Student: How does a binder grip a surface where greasy helical side chains lie among acidic residues that prefer water? The target is a DUF982 domain-containing protein from the Rhizobium/Agrobacterium group.

Its sequence is: MIIVLMIAEANHAIAPLKIEWGSFETLSTVEGLARCLIDQWPADCTTDAYVTALMVCAAVLTGGDEDTAEDARAAFVDAAHEVGLSVSPDDDFI

The starting 66-residue minibinder is: MKLEELKELFEYIEEYLLKKFGPEQAKKMLEKMEKQFKKFIELGDEKKAKRRFESLEEFFKKMIKQ

Tutor: It needs to cover the nonpolar patches while leaving polar groups with partners or solvent. All structures and binding outcomes here are computed, not measured. Each trial makes replacements in the best binder so far, the parent sequence, and is compared with it.

Student: Binder Q36, in helix 2, hydrogen-bonds to target T52 and the D48 backbone. Does Q36→H make the binder stickier?

Tutor: No, it is predicted to be less sticky. Histidine keeps the T52 bond and touches target M55, but loses the backbone bond, which probably needs glutamine's flexible amide.

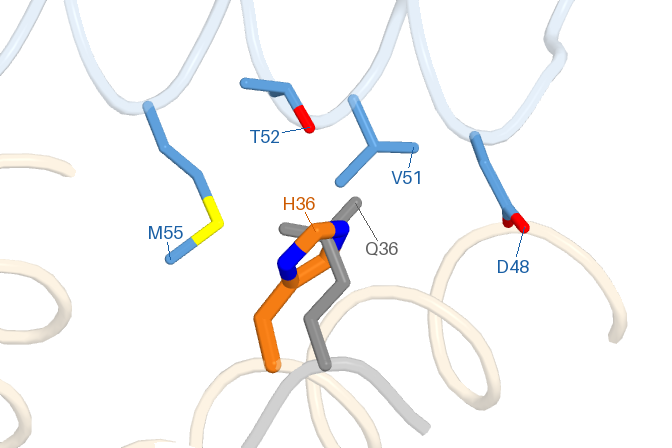
Q36→H near target D48, T52 and M55, with the old side chain gray, the new orange and target residues blue. Each close-up shows one of several predicted models, with close polar atoms joined by dashes; only those that persist from model to model count as bonds in the text.

Student: Q25, also in helix 2, only grazes target A43, D44 and T46. Does Q25→R weaken or strengthen the association?

Tutor: It strengthens the modelled association and joins the parent sequence. Arginine rests against A43 and hydrogen-bonds to target T46 and Y50, probably thanks to its longer reach.

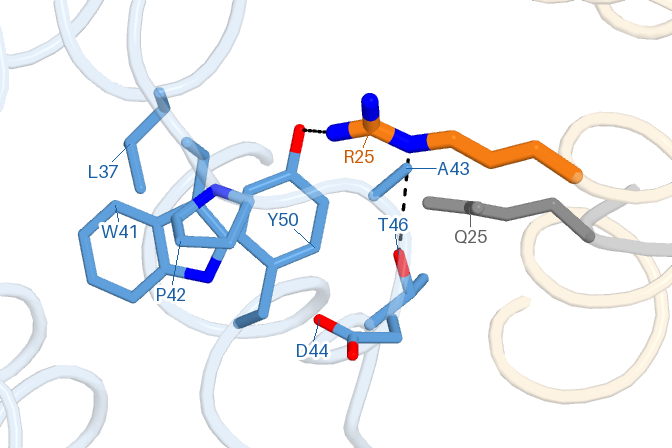
Q25→R near target A43, T46 and Y50.

Student: F60, in helix 3, lies against target L54. Would F60→H give a stronger or weaker binder?

Tutor: Far weaker, by prediction, with no reliable bound arrangement. Polar histidine is probably a poor cover for that leucine.

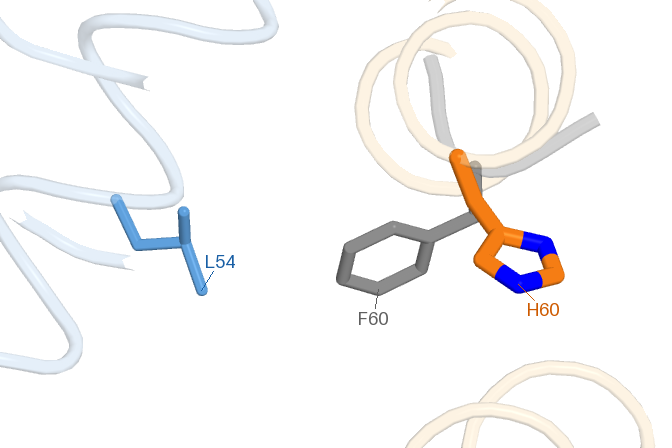
F60→H beside target L54.

Student: K28, in helix 2, touches target T46. Is K28→I stickier?

Tutor: No, about equally sticky in the prediction, so lysine stays. Isoleucine also touches T46, suggesting this contact needs no charge.

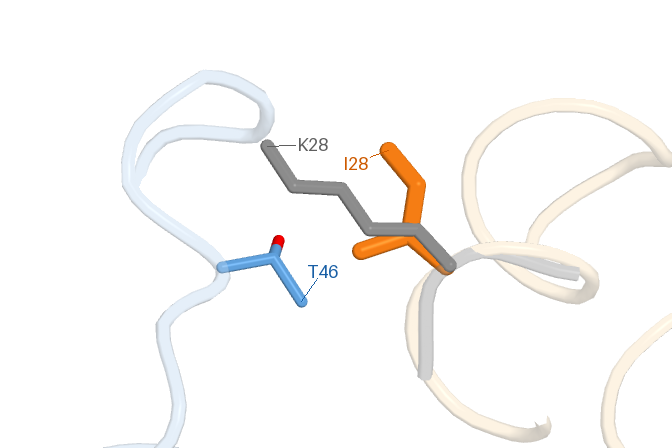
K28→I beside target T46.

Student: Binder R25 contacts target A43, T46 and Y50; M29 touches target Y50; K35 pairs with target D48; and L56 meets target L54 and M55. Do R25→K, M29→W, K35→R and L56→M together weaken or strengthen association?

Tutor: They greatly weaken the predicted association, leaving no trustworthy complex. Bulky tryptophan may crowd the interface, but no single replacement can be blamed.

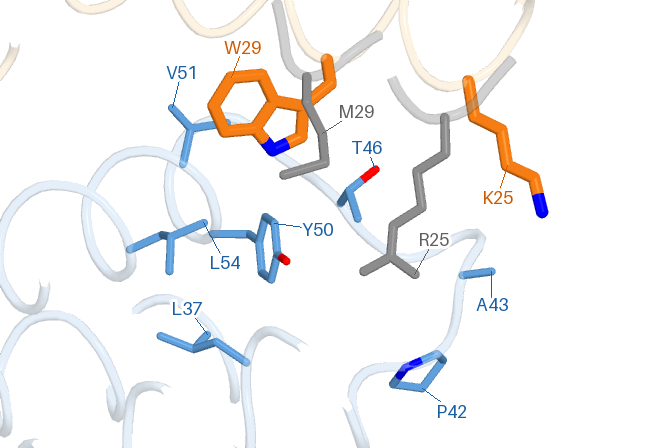
M29→W and R25→K near target A43, T46, Y50 and V51.

Student: With R25 still on target A43, T46 and Y50, would you call R25→E stronger or weaker?

Tutor: Weaker, as modelled. Glutamate bonds to T46 but loses A43 and Y50, and other contacts slip, including binder F21 on target I38. A shorter, negative side chain seems ill suited to this acidic neighborhood.

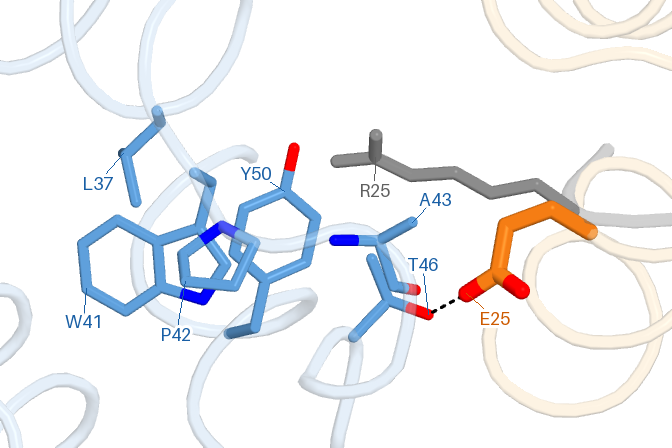
R25→E near target A43, T46 and Y50.

Student: K32, in helix 2, touches target T46, T47 and V51 and salt-bridges D48. S55, in helix 3, touches target A59 and bonds to T62. Binder A26 and D45 lack steady contacts. Do A26→G, K32→L, D45→K and S55→G add stickiness?

Tutor: No, computed stickiness is similar, and none is kept. Leucine retains T46, T47 and V51, while glycine only brushes the target. The lost polar contacts may be dispensable, or the effects may cancel.

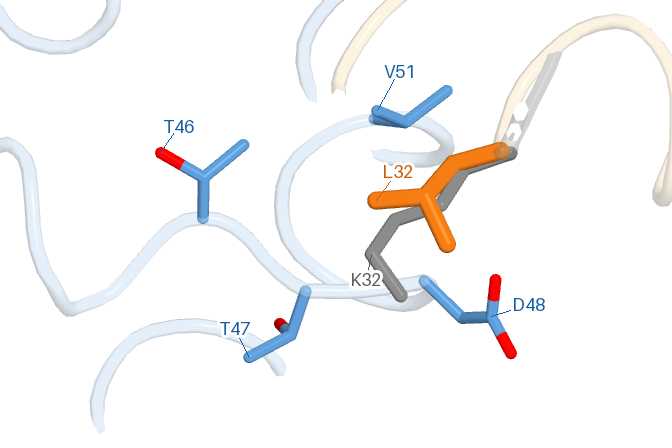
K32→L near target T46, T47, D48 and V51.

Student: F59, in helix 3, nestles among target A34, I38, A58 and L61. Does F59→Y weaken or strengthen association?

Tutor: It strengthens it in the prediction, and Y59 is carried forward. The ring keeps the same neighbors, so the contacts don't explain the gain.

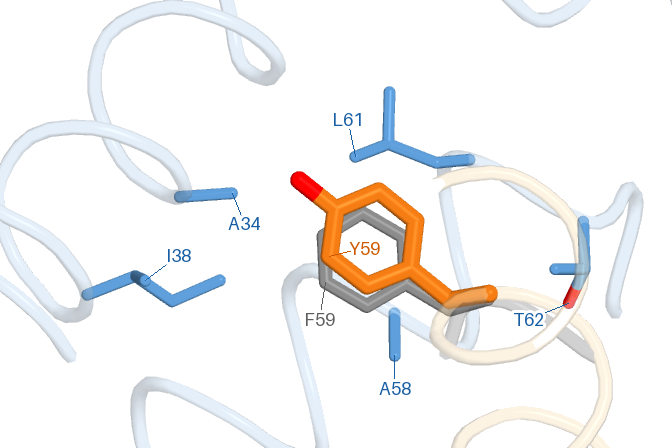
F59→Y among target A34, I38, A58 and L61.

Student: F53, in the same helix, rests on target M55. Is F53→I stronger or weaker?

Tutor: Weaker, by computation. Isoleucine still touches M55, but a flat aromatic face may fit methionine better than a branched chain does.

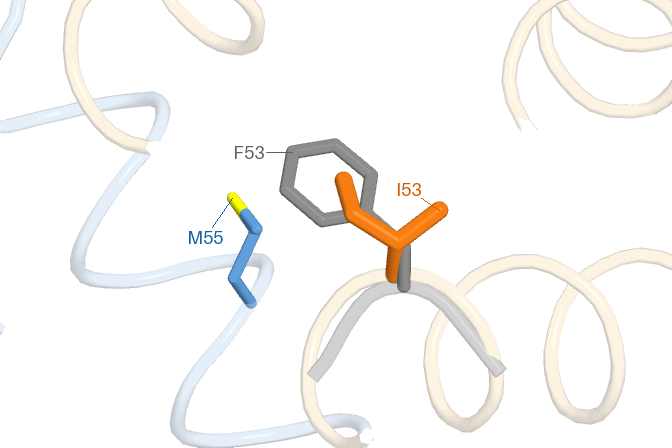
F53→I beside target M55.

Student: K32 still meets target T46, T47, D48 and V51. Does K32→L alone make the binder stickier?

Tutor: No, it is predicted to be about as sticky, so the parent sequence stands. Leucine keeps all but T46. Binder positions 32 and 35 lose their salt bridges to D48, perhaps offset by new hydrogen bonds from binder K28 to the T46 backbone and binder Q36 to D48.

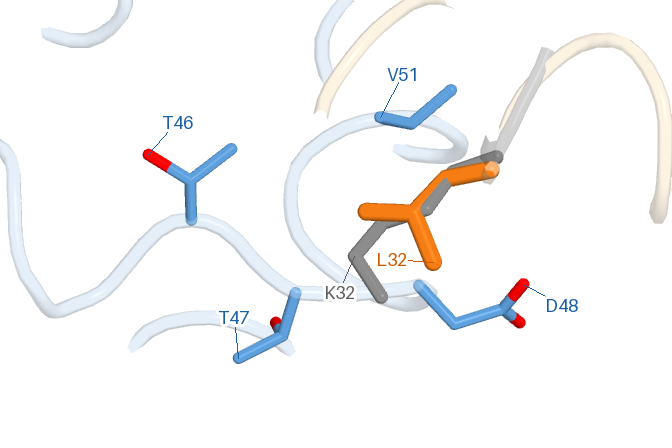
K32→L beside target T46, T47, D48 and V51.

Student: Among those same neighbors, does K32→R weaken or strengthen association?

Tutor: It does neither in the model and is set aside. Arginine keeps the salt bridge and bonds to the target's T46 backbone, an addition apparently worth little.

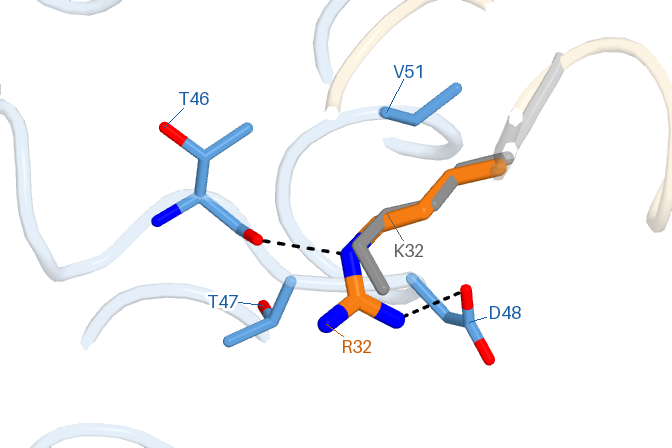
K32→R near target T46, T47, D48 and V51.

Student: K20, in helix 1, touches target I38 and pairs with D39, while binder R25, K32 and S55 have the partners already described. Would K20→L, R25→K, K32→H and S55→F be stronger or weaker?

Tutor: Neither; predicted binding is comparable, and none is retained. L20 loses steady contact, K25 bonds to target Y50, H32 bonds to target T46 and D48, and F55 meets target A59 and G64. Gains may balance losses.

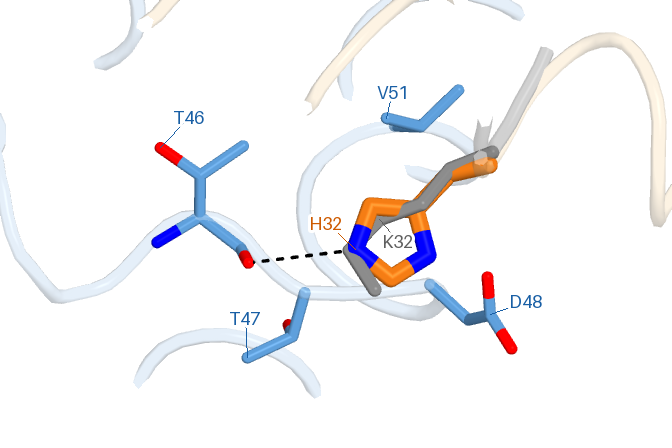
K32→H near target T46, T47, D48 and V51.

Student: Does K32→I, replacing the lysine paired with target D48, make it stickier?

Tutor: No, modelled stickiness is about equal, so K32 remains. Isoleucine touches target T47, D48 and V51, and binder K28 and Q36 again gain hydrogen bonds, possibly compensating for the salt bridge.

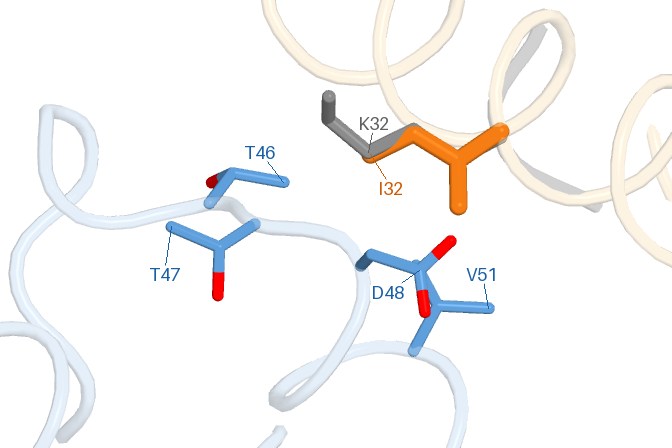
K32→I near target T46, T47, D48 and V51.

Student: R25 touches target A43 and bonds to T46 and Y50. Does R25→F weaken or strengthen association?

Tutor: It sharply weakens the predicted association, and no dependable placement emerges. Phenylalanine's ring cannot supply those hydrogen bonds, and its rigid bulk may fit poorly.

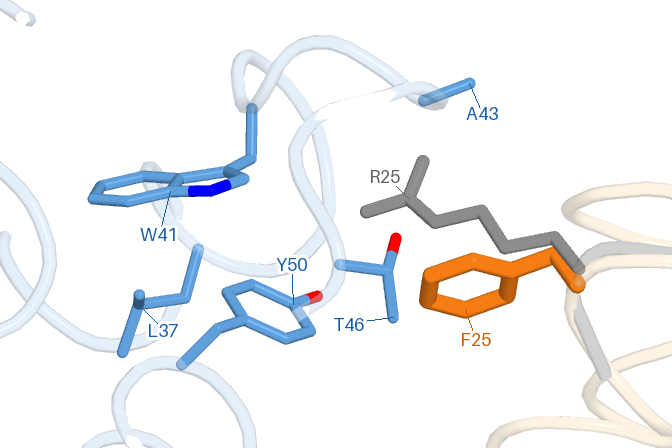
R25→F, overlaid on the parent sequence's pose, near target A43, T46 and Y50.

Student: R52, in helix 3, lies along target M55 and salt-bridges D67. Would R52→M bind more strongly or weakly?

Tutor: Far more weakly, as computed. Methionine touches target M55 and V56, but that apparently cannot replace the charge pairing.

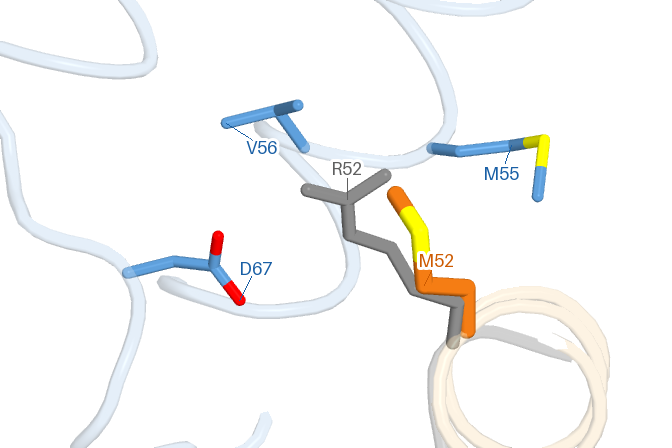
R52→M near target M55, V56 and D67.

Student: Along binder helix 3, K48 grazes target E66, R51 has no steady partner, S55 meets target A59 and T62, and M63 touches target I38. Do K48→R, R51→E, S55→G and M63→L make it stickier?

Tutor: Yes, stickier by prediction, and all enter the parent sequence. R48 salt-bridges target E66 and D67. E51 bonds to the backbone of target D65 and E66 despite their like charges. G55 hardly makes contact, and L63 meets target R35. Engaging the acidic loop plausibly helps, though no replacement can be credited alone.

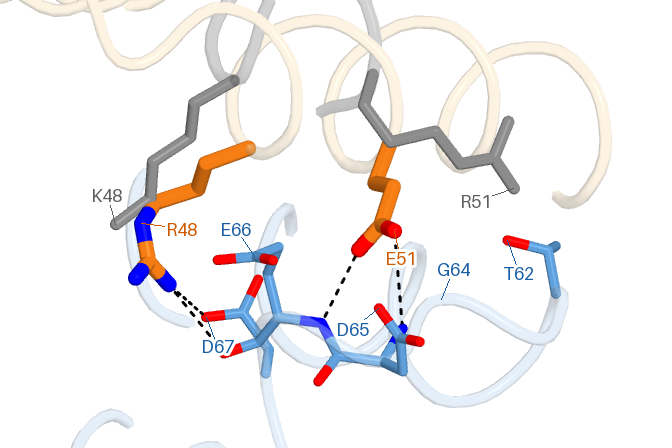
R51→E and K48→R near target G64, D65, E66 and D67.

Student: K32 now touches target T47 and V51 and pairs with D48. Does K32→L weaken or strengthen association here?

Tutor: It strengthens the modelled association and is kept. Leucine retains those neighbors, binder Q36 gains bonds to D48's backbone and side chain, and binder positions 32 and 35 lose their salt bridges. This replacement makes little difference in the earlier parent sequence despite similar contact changes, so its benefit seems to depend on the helix 3 replacements.

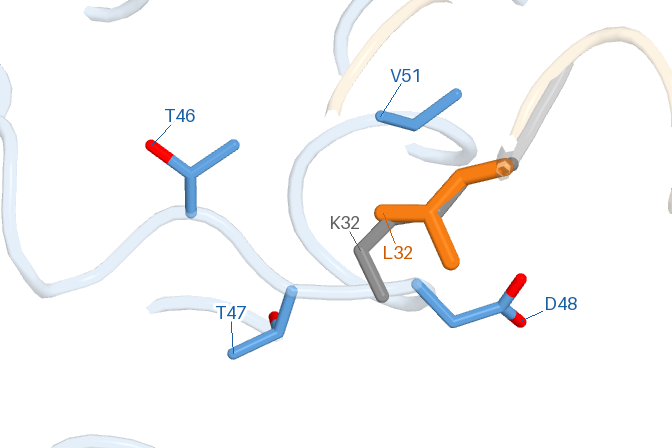
K32→L among target T46, T47, D48 and V51.

Student: Which design is best overall?

Tutor: The one carrying Q25→R, K32→L, K48→R, R51→E, S55→G, F59→Y and M63→L. It is predicted to bind far better than the start, with a confidently modelled interface.

Its sequence is: MKLEELKELFEYIEEYLLKKFGPERAKKMLELMEKQFKKFIELGDEKRAKERFEGLEEYFKKLIKQ

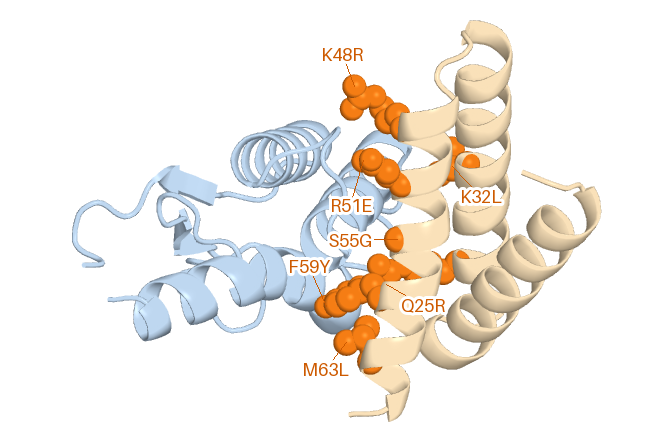
The final complex, with the target pale blue, the binder pale orange and side chains differing from the start as orange spheres.

Student: What does this target want from a binder?

Tutor: The predictions favor a nonpolar center with polar anchors around it. Centrally, they favor binder F53 against target M55, phenylalanine at binder position 60, and Y59, which in the final complex also hydrogen-bonds to target E31. Binder M29, M33 and L56 help cover target V51, L54 and M55.

Around that center, they favor R25 bonding to target T46 and Y50, Q36 to target D48 and T52, and R52 pairing with target D67, with R48 and E51 supported only as part of a group. Binder position 32 tolerates varied chemistry, with leucine ahead only in the final setting. They disfavor histidine at binder positions 36 or 60, glutamate or phenylalanine at 25, isoleucine at 53, and trading R52's charge for nonpolar contact.